A phenylalanine sits amid a largely greasy helical surface on this target, a thioesterase domain-containing protein from Caenispirillum, with the open edge of a β-strand nearby. The design to be modified is a 63-residue minibinder. The structures below, and every gain or loss in binding, come from computation and have not been checked by measurement.

Target: MSAITLPEFQKIIEADAPFVPVFGIETVSIGTGEATLRIAQRHDLLRGPNRDRMAEPVLMALADLTLYAVVLSHVGPVALAVTTSMSVDVVDTPGASSVVAHGRTLKAGKRLVVAGVRITAEDDGRPIANCTGTYSIPPARL

Starting binder: PPVTVVFKGNTITVRGPMERNLSLLVTLAAAPEFSEEVRERLERAVRARRLSLEALGITVRYE

Predicted starting complex, target first:
Amino acid sequence: MSAITLPEFQKIIEADAPFVPVFGIETVSIGTGEATLRIAQRHDLLRGPNRDRMAEPVLMALADLTLYAVVLSHVGPVALAVTTSMSVDVVDTPGASSVVAHGRTLKAGKRLVVAGVRITAEDDGRPIANCTGTYSIPPARL
Amino acid sequence: PPVTVVFKGNTITVRGPMERNLSLLVTLAAAPEFSEEVRERLERAVRARRLSLEALGITVRYE
Repeated sequence: MSAITLPEFQKIIEADAPFVPVFGIETVSIGTGEATLRIAQRHDLLRGPNRDRMAEPVLMALADLTLYAVVLSHVGPVALAVTTSMSVDVVDTPGASSVVAHGRTLKAGKRLVVAGVRITAEDDGRPIANCTGTYSIPPARL
Repeated sequence: PPVTVVFKGNTITVRGPMERNLSLLVTLAAAPEFSEEVRERLERAVRARRLSLEALGITVRYE
């Protein structure tokens, strides 16, 4: 099944990713090749005159951690996987809604995982951002 | 190995081996888009760990 549990992943990112408590990133679920993370509605992460646009770096952080969870679901609780490339396209604002990131494996190889993340508004499911990322897995001494 | 993070319009791209959450932390702390309170918390975490974009080989661009 998944090579990492939800509590294991949450503890890792809380320890190794100090921006997690700053943004309030929460792990909702982890399955094999799947992960769901979220950021609860936070006024202080919103920008613009209407305070409805989430700062792009927050969305980047959410997407990257979601991809990381997807990768660890295949390889377990190791800190060896590295991002090789990632692209995030922001397409809407969450307004007053929390955001939810859903990650899925697109291709899992020996040394490479390609995954996608959809970020949606929790209230109505509208797309907020879309992400594709590639992660390299170093040759293991497993 | 150099890492490039580019913020352009509604797109963010990352190229290169961004090894760890600490590299992401430093990248986030360099972003101008946060409230003063959020930025101070990020910067404190960066300082506590003695990190920098230069030391990690990260270039952040806003286009």

That phenylalanine is target F19, and the binder's L24, L28 and L42 gather against it. The binder's second strand and flanking loops form backbone hydrogen bonds along target T83 to V90. Each round makes changes to the parent, meaning the best design so far, and is judged against it. Changes always refer to binder residues.

Round 1 tries F7→I/E19→K/L28→Y. F7 rests on target P57 and M60, E19 grazes target V82, and L28 nestles among target F19, F23, P57 and A61. How would this change engagement with the target? It is predicted to weaken it, so the parent stays. None of the new residues keeps a steady contact, though binder V14, L22 and A30 find new ones. Losing the packing at positions 7 and 28 is the likely cost.

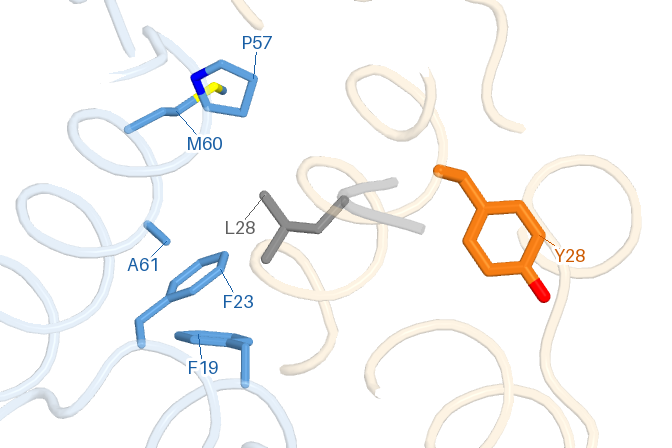
L28→Y beside target F19, F23, P57 and A61, with the old side chain in gray, the new one in orange and target residues in blue. Dashes in these pictures mark polar contacts in a single prediction; the text follows the consensus of the predictions, so the two can differ.

Round 2 brings L28→F/R41→A/L42→Q. L28 fills the patch just described, R41 leans on target V22 near the like-charged target R42, and L42 covers target F19, V22 and F23. What is the expected binding outcome? Probably much diminished binding, and the changes are dropped. No reliable bound structure emerges. A bulky ring and a polar amide may both suit this greasy surface poorly, but their effects cannot be separated.

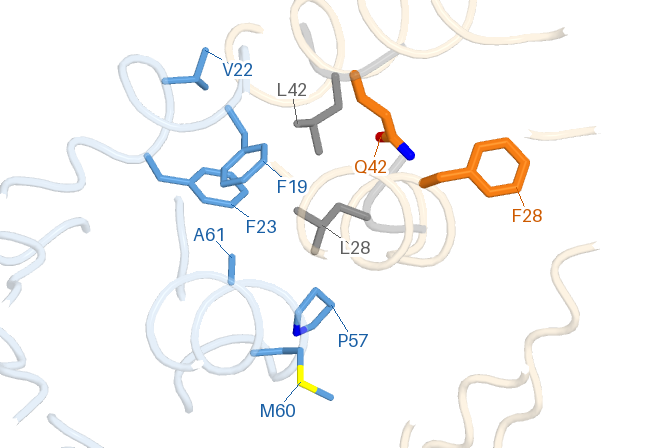
L28→F and L42→Q near target F19, V22, F23 and P57.

Round 3 makes Y62→R, on the binder's third strand, where the tyrosine has no lasting contact with the target. Is there any binding benefit? None. It is a large predicted liability in this parent and is set aside. The binder's placement becomes uncertain, which the contacts do not explain.

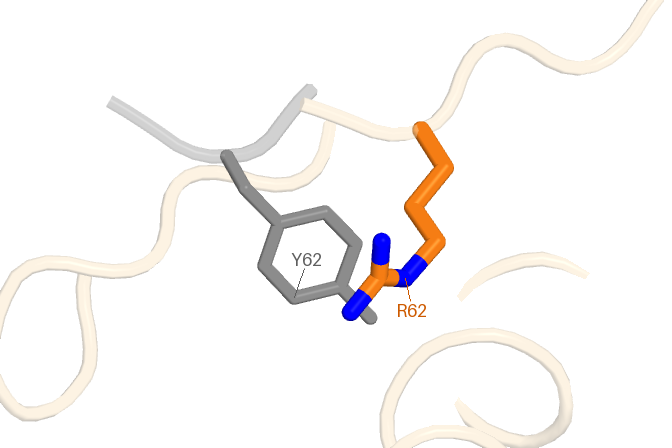
Y62→R overlaid on the parent's pose, with no target residue near enough to draw.

Round 4 tests I12→L. This strand residue lies against target E56, M60 and V88 and shares a backbone hydrogen bond with V88. How would the change affect engagement? It is expected to weaken it, and isoleucine stays. The model cannot settle on a bound arrangement. Leucine is equally large and greasy, so the loss may reflect shape, or isoleucine's greater preference for strands.

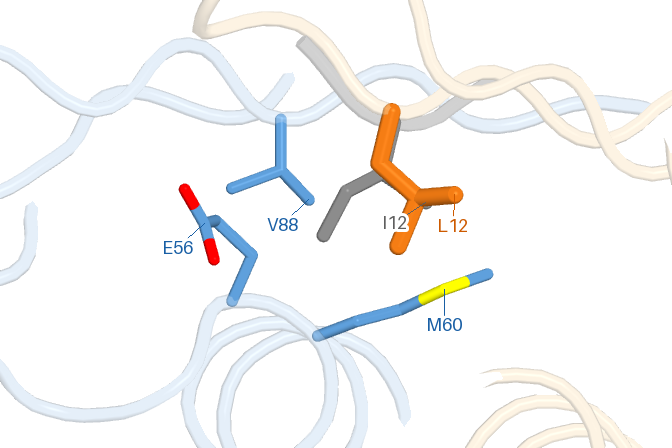
I12→L next to target E56, M60 and V88.

Round 5 combines M18→E/L24→Y/V38→E. The backbone of M18 bonds to target T83, L24 sits against target F19, A61 and D64, and V38 touches target D44. What binding outcome should we expect? Probably far poorer binding, so nothing is kept. There is no trustworthy complex to inspect. Tyrosine could crowd position 24, and the glutamate at 38 could repel target D44.

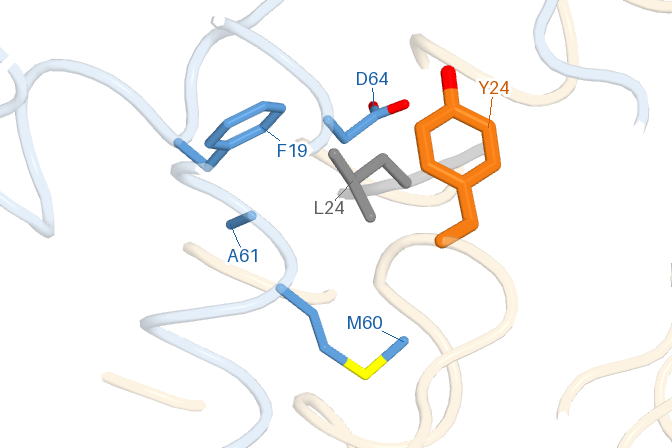
L24→Y among target F19, M60, A61 and D64.

Round 6 introduces F7→W/G16→A/L24→F. F7 covers target P57 and M60, G16 makes a backbone bond to target T84, and L24 meets target F19, A61 and D64. Does binding benefit? No, a large loss is predicted, and the parent stands. The variant docks without confidence. Every change adds bulk, and alanine also restricts the backbone, so crowding or strain is plausible.

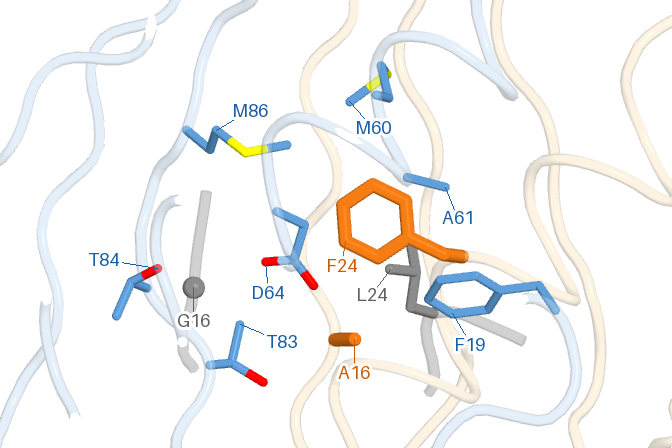
L24→F and G16→A near target F19, A61, D64 and T84.

Round 7 tries L22→A/F34→M/R49→T. L22 has no regular partner on the target, F34 contacts target F23, P57 and V58, and R49 lies against target P18. How would engagement change? It weakens sharply in the prediction, and the set is discarded. No dependable pose is found. Trimming side chains may cost packing at the interface or within the binder, though no single change can be blamed.

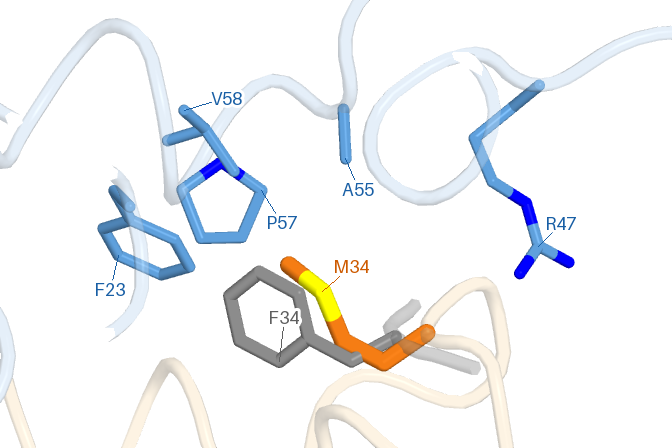
F34→M beside target F23, P57 and V58.

Round 8 makes I12→V/L24→H/E33→Q. I12 touches target E56, M60 and V88, and L24 touches target F19, A61 and D64. E33 rests on target P57 and forms a salt bridge with target R47, close to the like-charged target E56. What is the expected outcome? Probably diminished binding, so the parent remains. The bound geometry is unresolved. The set shrinks one greasy side chain, makes another polar and removes a bridging charge, any of which might matter.

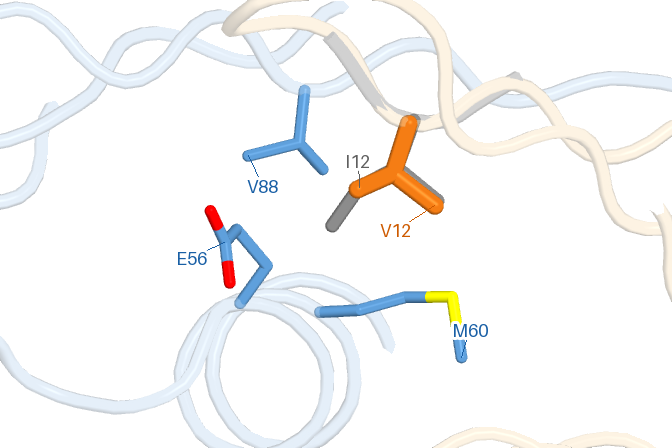
I12→V against target E56, M60 and V88.

Round 9 tests F7→M/M18→S/L24→I. The old residues supply packing on target P57 and M60, a backbone bond to target T83, and packing around target F19, respectively. Is there a binding benefit? None, the set is a predicted liability and is left behind. The model offers no firm placement. Positions 7 and 24 stay hydrophobic, so either their shape matters or the serine is responsible.

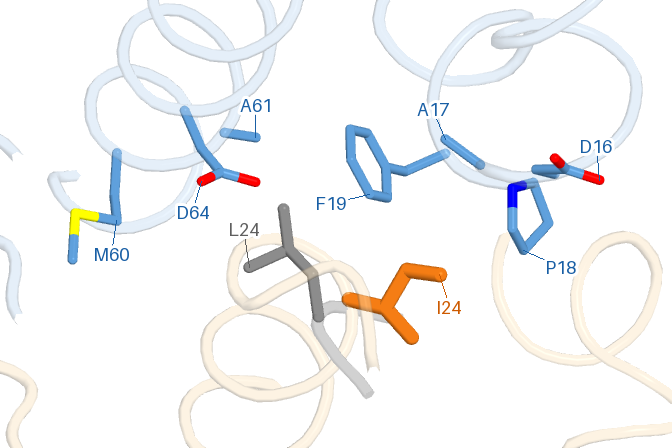
L24→I near target F19, M60, A61 and D64.

Round 10 makes M18→G alone, at the loop residue whose backbone bonds to target T83. How would this alter engagement? It is predicted to weaken it, and methionine is retained. The pose becomes doubtful. Glycine can make the same backbone bond, so the side chain presumably helps by packing or by steadying the loop.

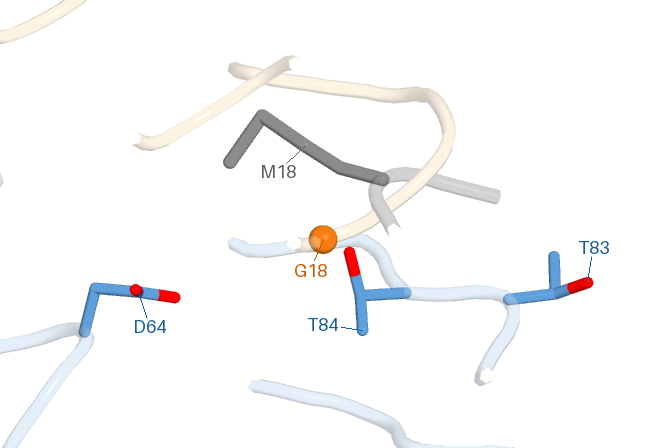
M18→G alongside target D64, T83 and T84.

Round 11 brings N21→Y/F34→M/R41→Q. N21 lies on target D16 and A17, F34 on target F23, P57 and V58, and R41 on target V22. What is the likely binding outcome? Probably greatly diminished binding, and none of these carries forward. No credible complex forms in the model. F34→M also appeared in round 7, which makes it a suspect without isolating it.

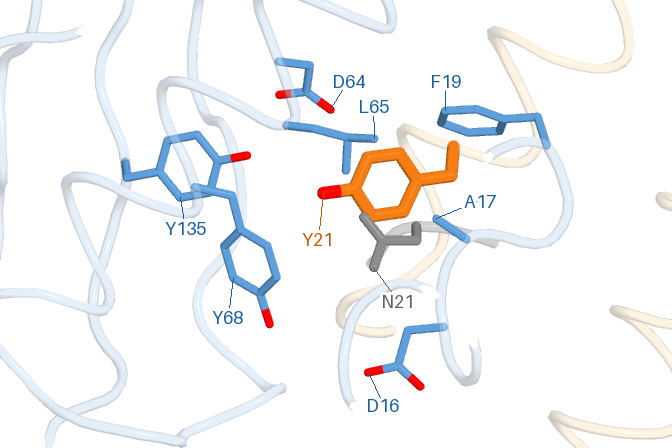
N21→Y near target D16, A17, F19, L65 and Y68.

Round 12 tries V5→E, on the first strand, where valine only brushes target M60. Any benefit to binding? None. The predicted penalty is large, and valine stays. The binder no longer finds a clear position. A charge here may be poorly accommodated between the binder's own core and the target methionine.

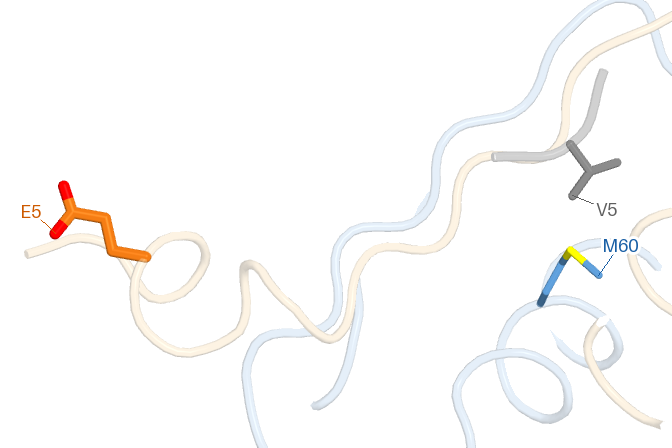
V5→E overlaid on the parent's pose, next to target M60.

Round 13 tests P17→I. This loop proline makes only glancing contact with target V82 and T83. How would engagement respond? It is predicted to weaken greatly, so proline is kept. The docking is unreliable. Proline's rigid ring may hold the loop so that its neighbours, G16 and M18, can bond to the target's backbone.

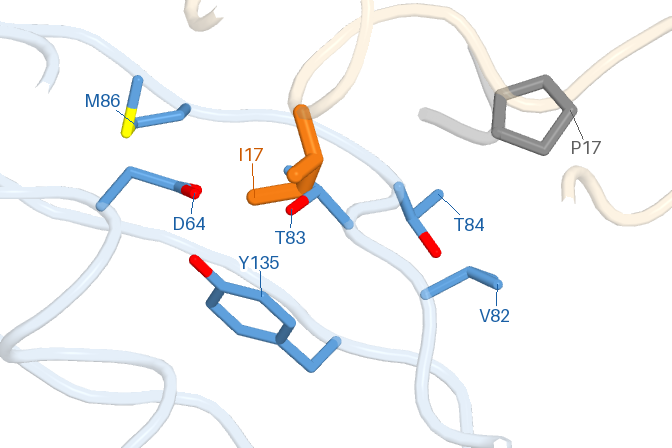
P17→I overlaid on the parent's pose, near target V82, T83 and T84.

Round 14 makes T27→I, on the first helix, where threonine scarcely reaches target M60. What is the expected binding outcome? Probably improved binding, and this variant becomes the parent. I27 now packs against M60. Trading a hydroxyl for a larger hydrocarbon side chain likely gives the methionine a better nonpolar partner.

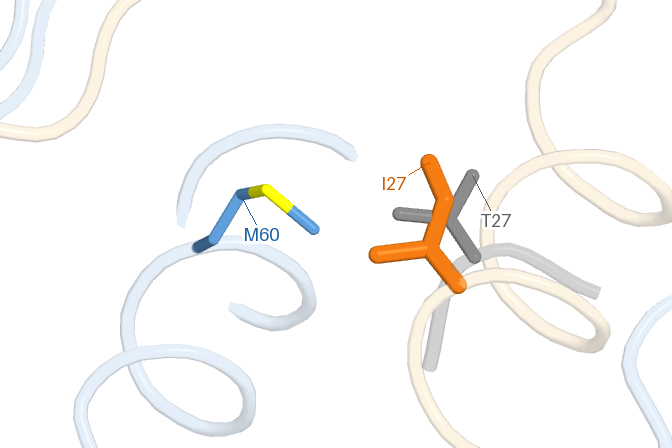
T27→I beside target M60.

Round 15 tries N21→F, at the loop position resting on target D16 and A17. Does it bring a binding benefit? Yes, a predicted benefit, and F21 joins I27 in the parent. The ring keeps both contacts and extends to target I12, I13, L65 and Y68, apparently covering a hydrophobic pocket that asparagine left open. The similar tyrosine in round 11 came with other changes, so that result says little about rings here.

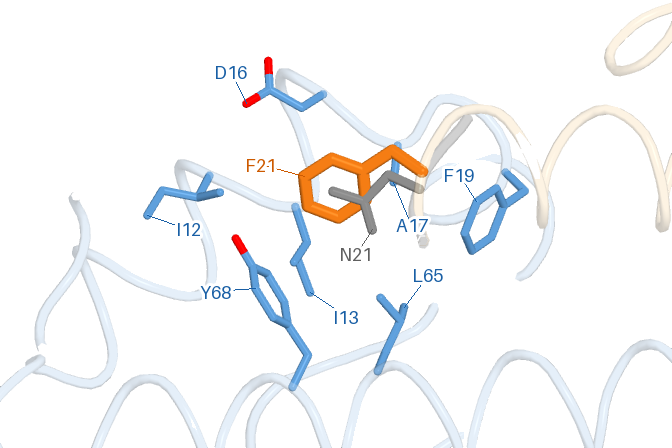
N21→F among target I12, I13, D16, A17, L65 and Y68.

Round 16 combines F21→H/F34→L/A48→E. F21 occupies the pocket just described, F34 now touches target F23, A55 and V58, and A48 makes no steady contact. How would engagement change? It is predicted to stay about the same, so the parent is kept. H21 loses target I12 and I13 but holds the other contacts and adds target F19. L34 meets target F23 and P57, while E48 remains free of the target. The smaller ring may do much of the same job, or the changes may offset one another.

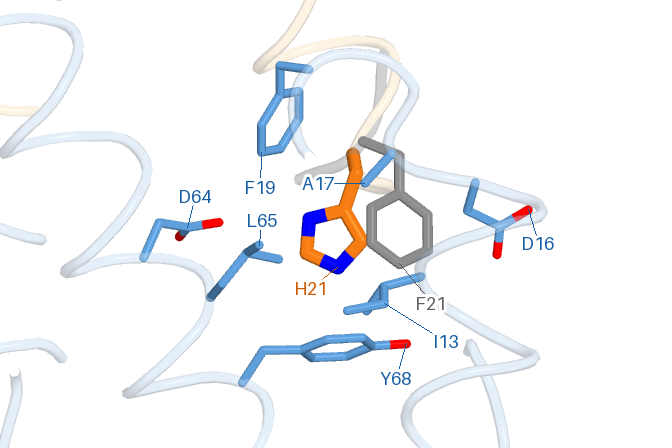
F21→H near target D16, A17, F19, L65 and Y68.

Round 17 makes S23→P/F34→L/L53→M. Of the old residues, only F34 consistently touches the target, at F23, A55 and V58. What is the expected outcome? Probably much improved binding, and all these changes enter the parent. L34 lies on target F23 and P57, while P23 and M53 stay off the interface. Elsewhere, binder R20 gains a salt bridge to target D16, L24 reaches target M60, and E33 bonds to the backbone of target E56. Proline near the start of the first helix may help set its position, but the credit belongs to the group, especially as F34→L came with no net gain in round 16.

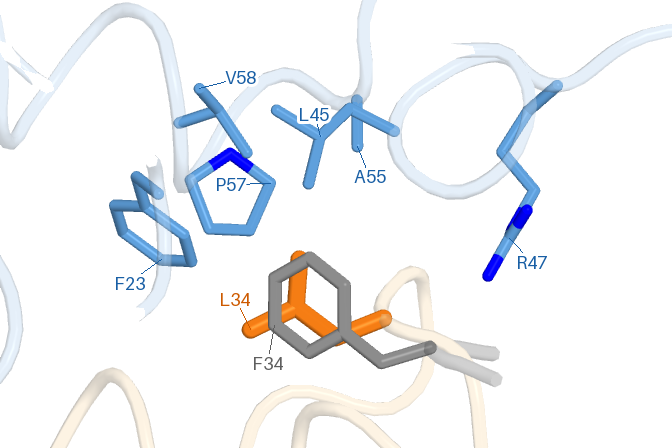
F34→L beside target F23, A55, P57 and V58.

Round 18 tests G9→R/I12→F/R41→W. G9 skims target E56, I12 contacts target E56, M60 and V88, and R41 lies on target V22. Is there any binding benefit? None. The set is a large predicted liability and is dropped. R9 still only skims E56, F12 adds target L59 and V90, and W41 adds target P18. However, binder T11 loses its hydrogen bond to target D89, N10 its packing on target V90, and L28 its contact with target A61. The added bulk may disturb the surrounding fit by more than it contributes.

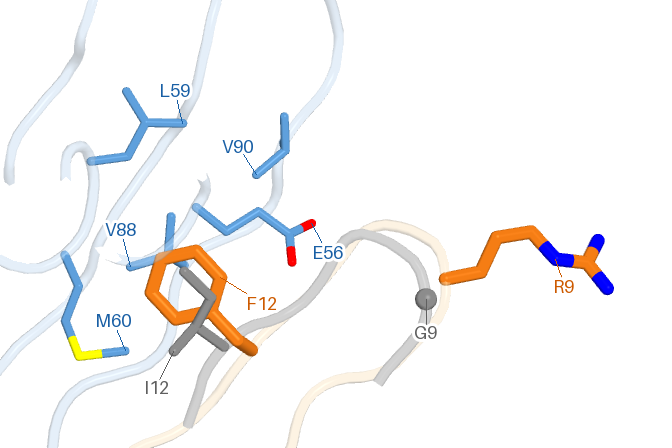
I12→F and G9→R near target E56, L59, M60, V88 and V90.

Round 19 brings T4→D/E43→R/Y62→R, at positions with no steady hold on the target. How would this change engagement? It is predicted to strengthen it, and the changes are kept. The new side chains also stay clear of the target. Binder N10 gains a hydrogen bond to target R53, while E33 gives up a salt bridge to that arginine and its bond to the backbone of target E56. These shifts do not readily explain the gain. Y62→R scored poorly alone in round 3, so its effect seems to depend on the surrounding sequence.

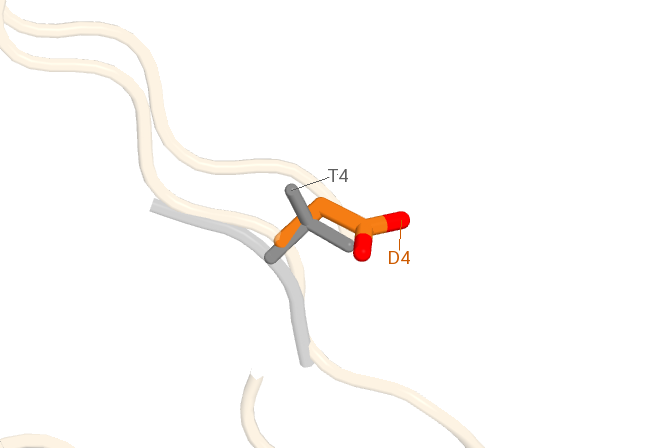
T4→D, with no target residue close enough to show.

That variant is the best design overall. It carries T4→D/N21→F/S23→P/T27→I/F34→L/E43→R/L53→M/Y62→R, has a confidently modelled interface, and is predicted to bind far better than the start.

Final binder: PPVDVVFKGNTITVRGPMERFLPLLVILAAAPELSEEVRERLRRAVRARRLSMEALGITVRRE

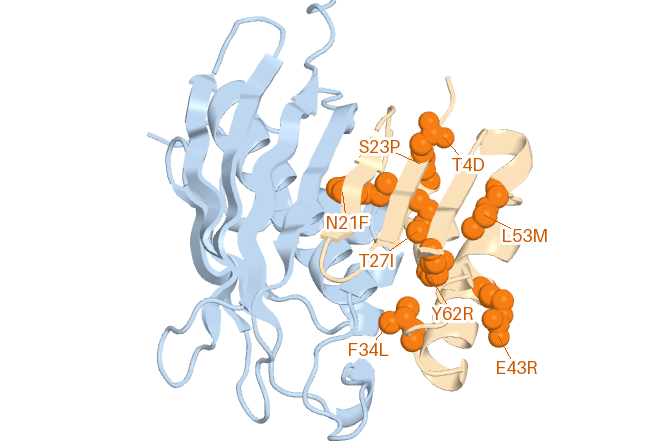
The final complex, with the target in pale blue, the binder in pale orange and side chains that differ from the start as orange spheres.

For this target, the predictions favor a paired strand edge next to a closely fitted hydrophobic surface. Binder N10, I12, V14, G16 and M18 supply the backbone bonds along target T83 to V90, with T11 bonding to target D89. Isoleucine is preferred at 12, and P17 and M18 are worth keeping in the loop.

The favored cover for target F19, F23, P57 and M60 comes from leucines at binder positions 24, 28 and 42, with F7 alongside and leucine accepted at 34. The clearest single gains are a nonpolar side chain at 27, facing target M60, and an aromatic ring at 21, reaching target L65 and Y68. At the rim, binder R20 pairs with target D16.

The predictions argue against a negative charge at 5, loosening the loop at 17 and 18, and, more tentatively because the changes came in groups, larger rings at 7, 12, 24 or 28 and polar residues among the central leucines. Extra contacts at one position can cost others nearby, and changes away from the interface need judging in the sequence that carries them.